Minibinder variants against a putative pterin-4-alpha-carbinolamine dehydratase

The starting design was a 93-residue minibinder that laid its last strand alongside a strand of the target, a putative pterin-4-alpha-carbinolamine dehydratase from Pseudomonadota, and rested nonpolar side chains against a neighbouring target helix.

Target sequence: MEQLASQQCVHNDDSKKPLEDETRDSLLKEQLPEWNYDADKGEVSRKFKFKNYYHTMAFVNAVAWIANKQAHHPDLEVSYGHCLVRYTTHDAGNSLCLNDLICAAHIDTLEDNGNFGPNFQD

Starting design: RRRYPPGDDDPQDAGVVVRVTNLDSGEVLEMGVRNFFRYARELADAGLPDTRLYATLVDESRPDLPPPSFVVTAGNVVPDPDNPDDDVVRLRV

Here is the predicted structure of the unmutated complex.
């Protein structure tokens, strides 16, 4: 499968189809190894760490930009130096769909590129 | 302008001032980040958990950066499940 970060969310009847278990597990293992999958909630999550609140909120705004561009929105838990990002597809009965993983991959590029705010891994 | 809590002579936290507009009352306040969580929690505890707060994070040492802003519902400031002595803001962006 093509790199998730190179894909765009699609919004049609097929985008509400839960991922098959084998496909989901393969994509998570190969492309989203830092994301945790919760089978009971049908969601993926990753906690991002930052040196201060400014960097944390700069990241939150970058995530908001991705969510608006992809028209697919996460839930966040934001603290002083951490941001937990959660994705699920509510219209699929709170199941994990391809759009969830596409958005997670786009968010991972924020960390890799360092283009939004100072280094949050240092 | 007005500070929260009143009389706070250093409203920043790590060089950041939070400018908060209470969208229900129209009140505009400046505070540090930890006081923002406290302010939201006090609103929720006072029976106003649905109060919408427009917050702008101004780093006065970095005027070259656009200040991020967001809307927070007071009742969505909750204890951090991983560290109950701290708070998190639950947001949907």
């Amino acid at each position: 499968m093509e790199q998730l970060a190179s894909q765009q969310c699609v919004h049609n009847d097929d985008s509400k189809k839960p991922l098959e278990d084998e496909t989901r597990d393969s994509l998570l293992k190969e492309q989203l190894p830092e994301w945790n999958y919760d089978a009971d909630k049908g969601e993926v999550s990753r906690k991002f760490k930052f040196k201060n609140y400014y960097h944390t909120m700069a990241f939150v705004n970058a995530v908001a930009w991705i969510a608006n561009k992809q028209a697919h929105h996460p839930d966040l838990e934001v603290s002083y130096g951490h941001c937990l990002v959660r994705y699920t597809t509510h219209d699929a009965g709170n199941s994990l769909c391809l759009n969830d993983l596409i958005c997670a991959a786009h968010i991972d590029t924020l960390e890799d590129n360092g283009n939004f705010g100072p280094n949050f891994q240092d | 302008r007005r500070r929260y809590p009143p009389g706070d002579d250093d409203p920043q936290d790590a060089g950041v001032v939070v400018r908060v507009t209470n969208l229900d009352s129209g009140e505009v306040l400046e505070m540090g980040v930890r006081n923002f969580f406290r302010y939201a929690r006090e609103l929720a505890d006072a029976g106003l958990p649905d109060t919408r707060l427009y917050a702008t994070l101004v780093d006065e040492s970095r005027p070259d950066l656009p200040p991020p802003s967001f809307v927070v519902t007071a009742g969505n400031v909750v204890p951090d499940p991983d560290n109950p002595d701290d708070d998190v803001v639950r947001l949907r962006v």

Binder V89, L91 and V93 made backbone hydrogen bonds with target V78, L76 and P74. Binder V33, F37, L57 and F70 together covered target Y53, M57 and Y80, while binder D82 and R92 formed salt bridges with target K47 and D75. Nothing was measured; all structures and outcomes here were computed.

1. The predicted effect of V93->N on binding was detrimental. The binder's terminal valine had nestled against target V63, A64, P74 and L76, and with asparagine the binder could not be placed reliably. A polar amide probably suited this nonpolar pocket poorly, and V93 stayed.

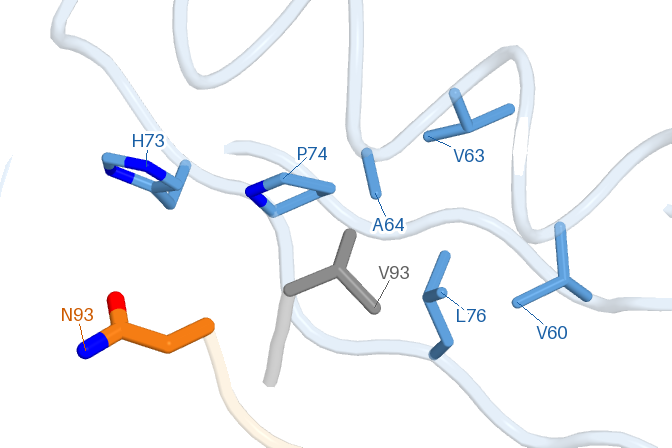
V93->N among target V63, A64, P74 and L76, with the old side chain gray, the new one orange and target residues blue. Each close-up shows one of several predicted models, with close polar atoms joined by dashes; the description keeps to bonds found in a majority of the models.

2. The computed verdict on R92->T was essentially unchanged binding. Arginine's salt bridge to target D75 and hydrogen bond to target H90 gave way to a hydrogen bond from threonine to D75. A new salt bridge between binder R90 and target E77 may have compensated. The change was not kept.

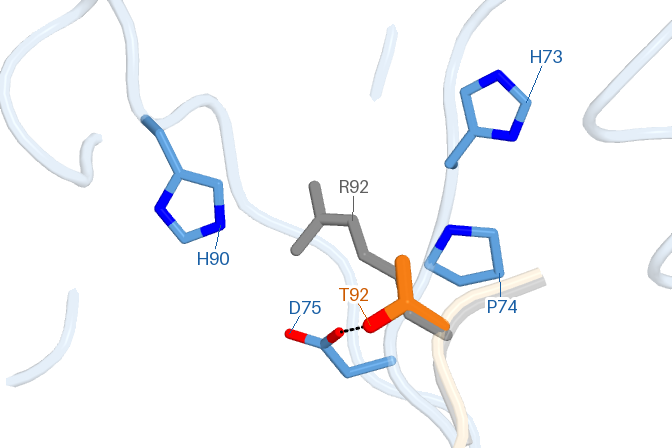
R92->T beside target H73, D75 and H90.

3. With A44->L installed, the design was predicted to be an equivalent binder. Neither residue at this helix position made lasting contact with the target, so the extra nonpolar surface apparently had nothing to engage. The starting design remained the best so far.

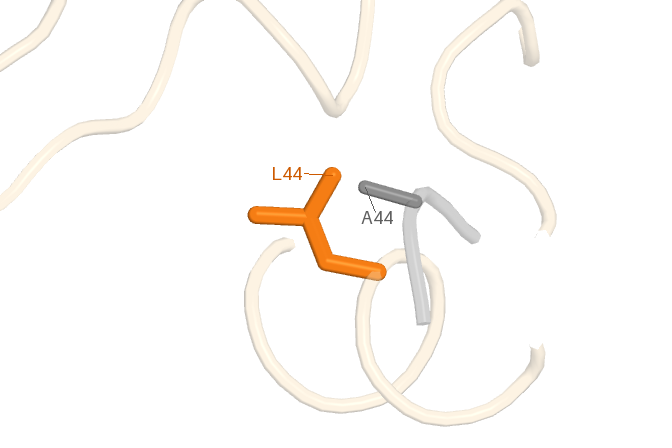
A44->L, with no target residue near enough to show.

4. The modelled effect of D13->N on binding was strongly favorable. Aspartate in this binder loop had only grazed target Y80, whereas asparagine lay against target N52 and Y53 and hydrogen-bonded to the backbones of Y53 and Y80. Binder Q12 also gained bonds to the backbone of target F50 and K51, and binder V16 met target N52. An amide can donate hydrogen bonds where a carboxylate only accepts them, which plausibly let the loop settle. This became the best design so far.

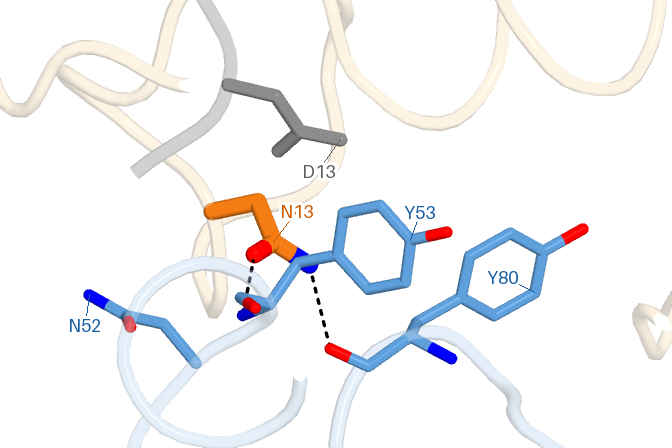
D13->N near target N52, Y53 and Y80, with the old binder overlaid on the new pose.

5. For F70->I, the predicted verdict was improved binding. Phenylalanine on this binder strand had touched target Y53 and M57; isoleucine touched only M57. Binder V18, R90 and L91 gained contacts with target Y53, E77 and L76, while binder Q12 and R34 lost hydrogen bonds to target K51 and Y80. The smaller side chain may have let its neighbours seat better. The change was carried forward.

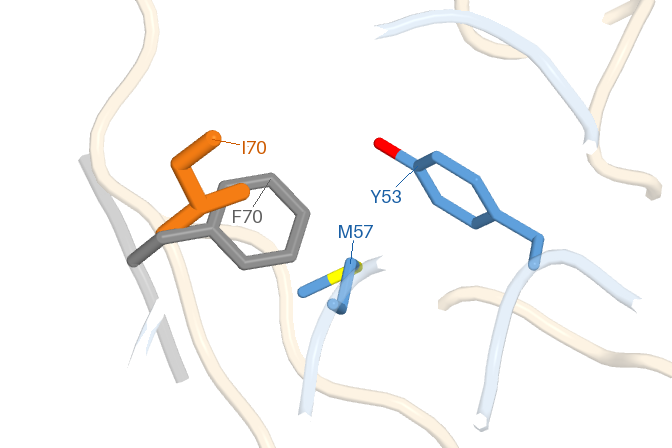
F70->I beside target Y53 and M57.

6. With D86->Y + V89->Y, the design was expected to be an inferior binder. Binder Y86 lay on target Y80 as aspartate had, and binder Y89 kept its strand pairing while adding packing and a hydrogen bond to target Y53. However, binder D87, V88 and L91 lost contacts with target Y80, E77 and V78. Added bulk may have disturbed the strand, though neither change could be blamed alone. Both were dropped.

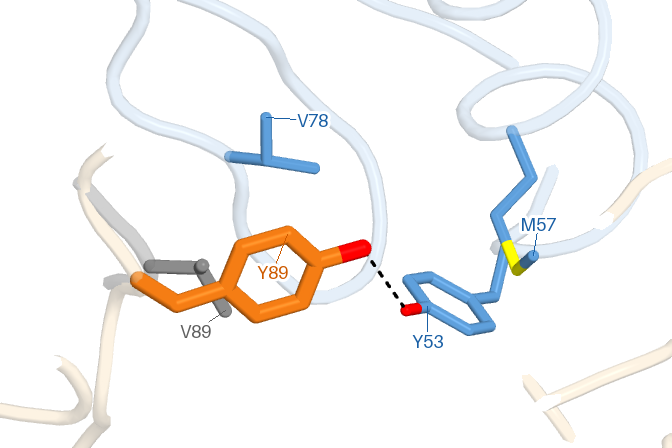
V89->Y among target Y53, M57 and V78.

7. The computed effect of Q12->D + V88->I on binding was severely detrimental. Binder I88 added packing on target V78, but binder D12 traded glutamine's bond to the target F50 backbone for a backbone bond to target N52. Binder N13 lost its bond to target Y80, and binder V16 and V18 lost their packing. A disturbed loop seemed the likelier cause, although the changes were not separated. Neither was retained.

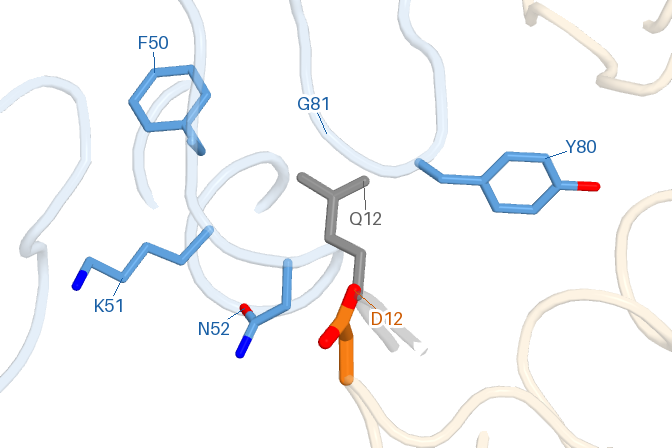
Q12->D near target F50, K51, N52 and Y80.

8. The modelled verdict on D86->W was reduced binding. Tryptophan in this binder loop reached target H82 as well as Y80, but binder N13 and D87 lost their hydrogen bonds to Y80. The large ring probably cost more in neighbouring bonds than it returned in packing, and D86 stayed.

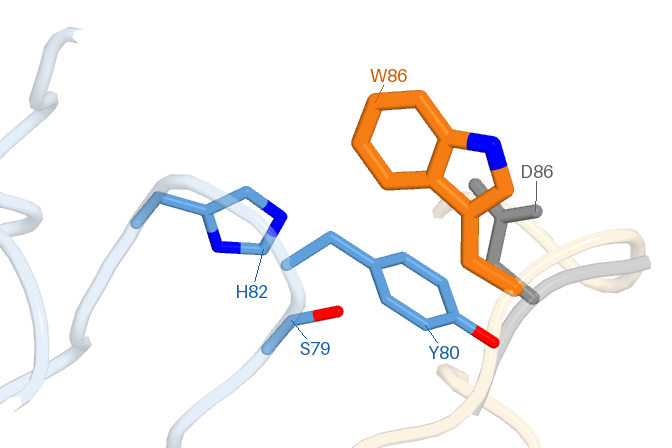
D86->W beside target S79, Y80 and H82.

9. Carrying L57->F, the design was predicted to be a poorer binder. Leucine on this binder strand had spanned target Y53, Y54 and M57. Phenylalanine lost Y54, and binder V18 and L91 came off target Y53 and V78. The flat ring seemingly fitted this helix surface less well than branched leucine, which was kept.

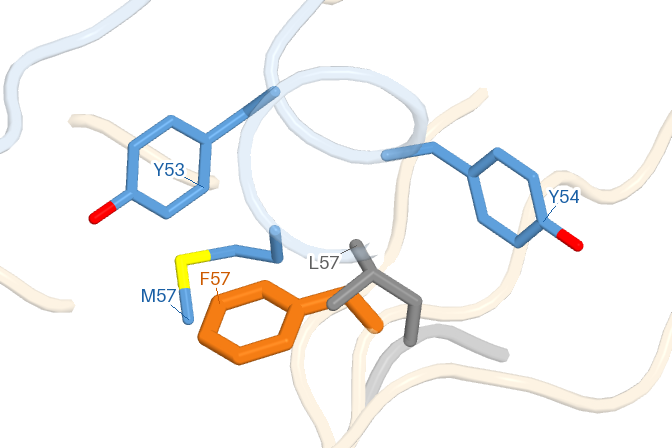
L57->F against target Y53, Y54 and M57.

10. The predicted effect of D80->E + V89->S on binding was highly unfavorable. Binder D80 had merely brushed target H82, while binder V89 had paired with target V78. The variant gave no dependable pose, so there were no new contacts to explain the result. Serine favors strands less than valine and may have loosened the pairing, but it was not tested alone. Both changes were discarded.

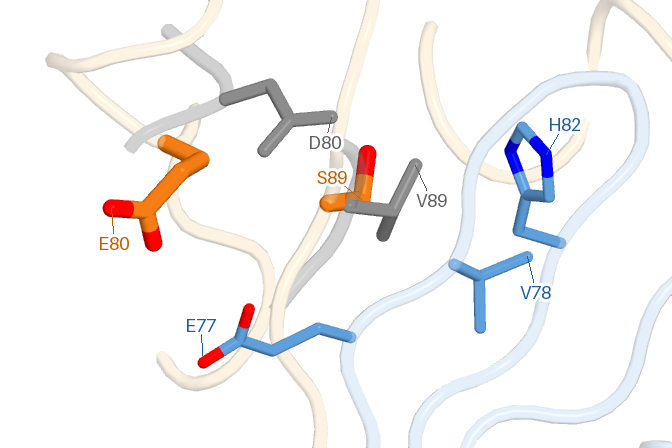
D80->E + V89->S near target E77, V78 and H82.

11. For R34->E, the computed verdict was greatly reduced binding. Arginine on the binder helix had rested against target Y80, and glutamate made a backbone hydrogen bond there instead. Binder Q12 and N13 lost contacts with target F50, N52 and Y53, suggesting that the charge reversal unseated their loop. R34 stayed.

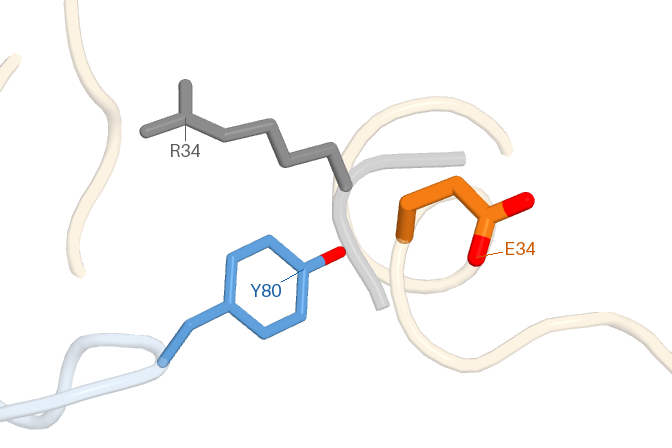
R34->E beside target Y80.

12. With P68->V + I70->H installed, the design was modelled as a superior binder. Binder V68 covered target Y54, M57 and A58 as proline had, while binder H70 kept M57 and added packing and a hydrogen bond to target Y53. Binder Q12, D59 and L65 gained contacts with target K51, N52 and Y54, although some packing elsewhere and the salt bridge to target K47 disappeared. Valine's preference for strands and histidine's polar ring could each have helped. The pair joined the best design so far.

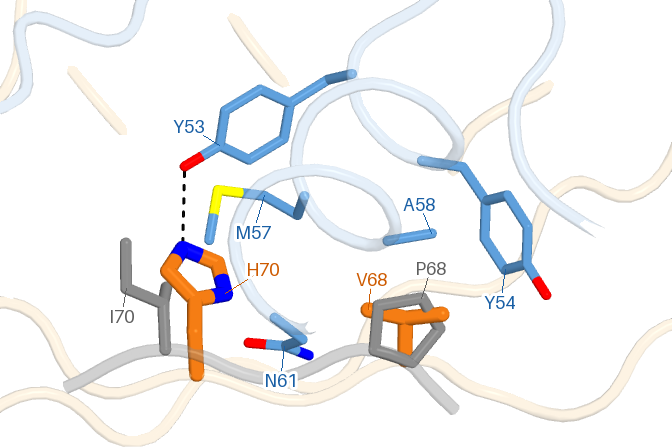
P68->V + I70->H along target Y53, Y54, M57, A58 and N61.

13. The expected effect of D86->G on binding was neutral. Glycine gave up most of the contact with target Y80, but binder D87 gained a hydrogen bond to it, and binder D82 and R90 formed salt bridges with target K47 and E77. The aspartate side chain appeared dispensable, but the change was not adopted.

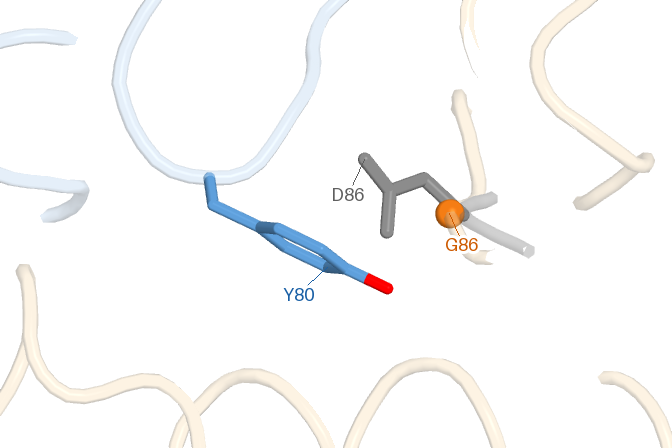
D86->G beside target Y80.

14. The predicted verdict on F37->W + V58->I was much weaker binding. On the binder helix, W37 met the same target Y53, S79 and Y80 as phenylalanine, and binder position 58 still only skimmed target Y54. Binder D86 and D87 lost their hold on Y80, perhaps crowded by the larger ring, though neither change was isolated. Both were dropped.

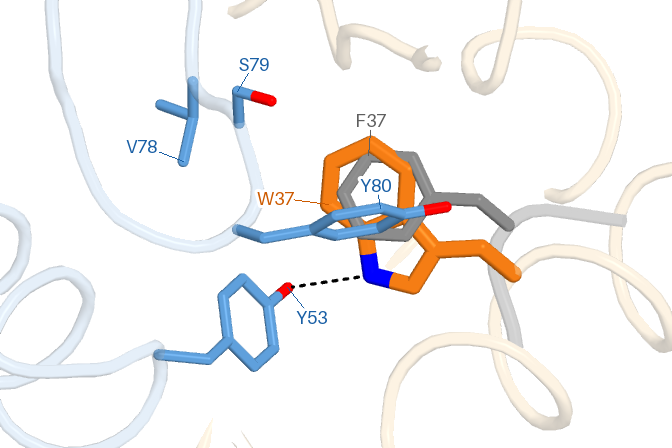
F37->W among target Y53, V78, S79 and Y80.

15. With V89->W in place, the design was computed to bind about equally well. Tryptophan preserved the backbone bond and packing with target V78 and added packing and a hydrogen bond to target Y53. A large ring was thus tolerated, but the contacts did not explain why it brought no gain. V89 stayed.

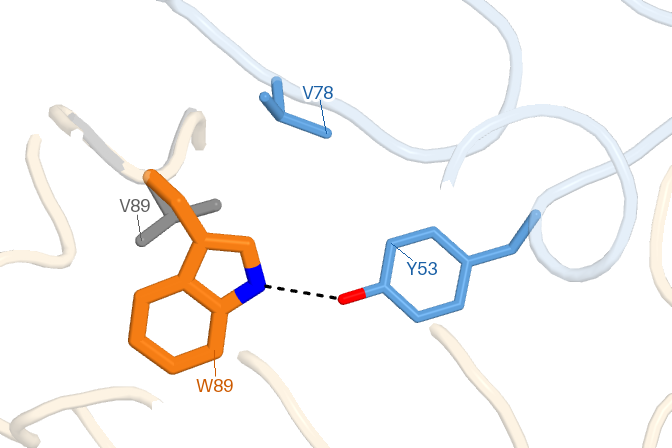
V89->W beside target Y53 and V78.

16. The modelled effect of L57->F, now alongside binder V68 and H70, was again detrimental to binding. Phenylalanine once more lost target Y54, while binder H70 lost target Y53 and binder D87 lost its bond to target Y80. New contacts elsewhere did not make up the difference, supporting the inference of a shape mismatch. L57 was retained.

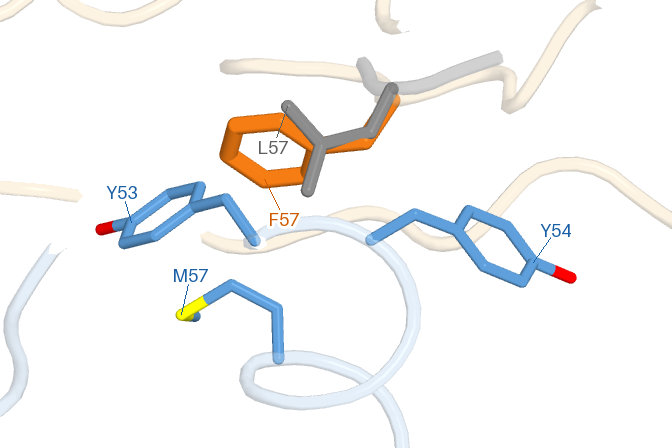
L57->F near target Y53, Y54 and M57.

The best design overall was variant 12, which carried D13->N + P68->V + F70->H relative to the start and was predicted to bind far better.

Final design: RRRYPPGDDDPQNAGVVVRVTNLDSGEVLEMGVRNFFRYARELADAGLPDTRLYATLVDESRPDLPPVSHVVTAGNVVPDPDNPDDDVVRLRV

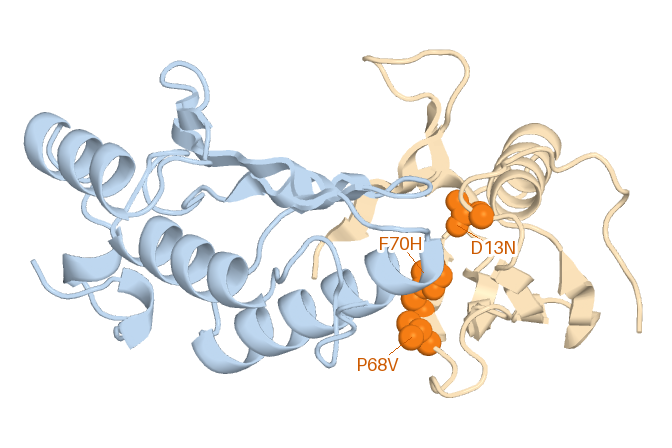
The final complex, with the target pale blue, the binder pale orange and side chains that differ from the start as orange spheres.

The predictions favored a binder that paired its last strand with target P74, L76 and V78 and ended in a small nonpolar side chain, V93, against target V63 and A64. At the target loop from F50 to N52 and the nearby Y53 and Y80, they favored neutral amides able to bond to backbone: binder N13 most clearly, and probably Q12. Over target Y53, Y54 and M57, they preferred leucine at binder position 57 and the combination of valine at 68 with histidine at 70. Around target Y80, they favored keeping binder R34 and probably F37.

Binder positions 44 and 92 tolerated the changes tried, 86 accepted glycine and 89 accepted tryptophan. The predictions argued against acidic residues at binder 13 and 34, asparagine at 93, and large rings at 57 and 86. Aspartate at 12, tryptophan at 37 and serine at 89 were suspect only from paired changes. Extra bulk was best avoided wherever it cost existing hydrogen bonds to target Y80.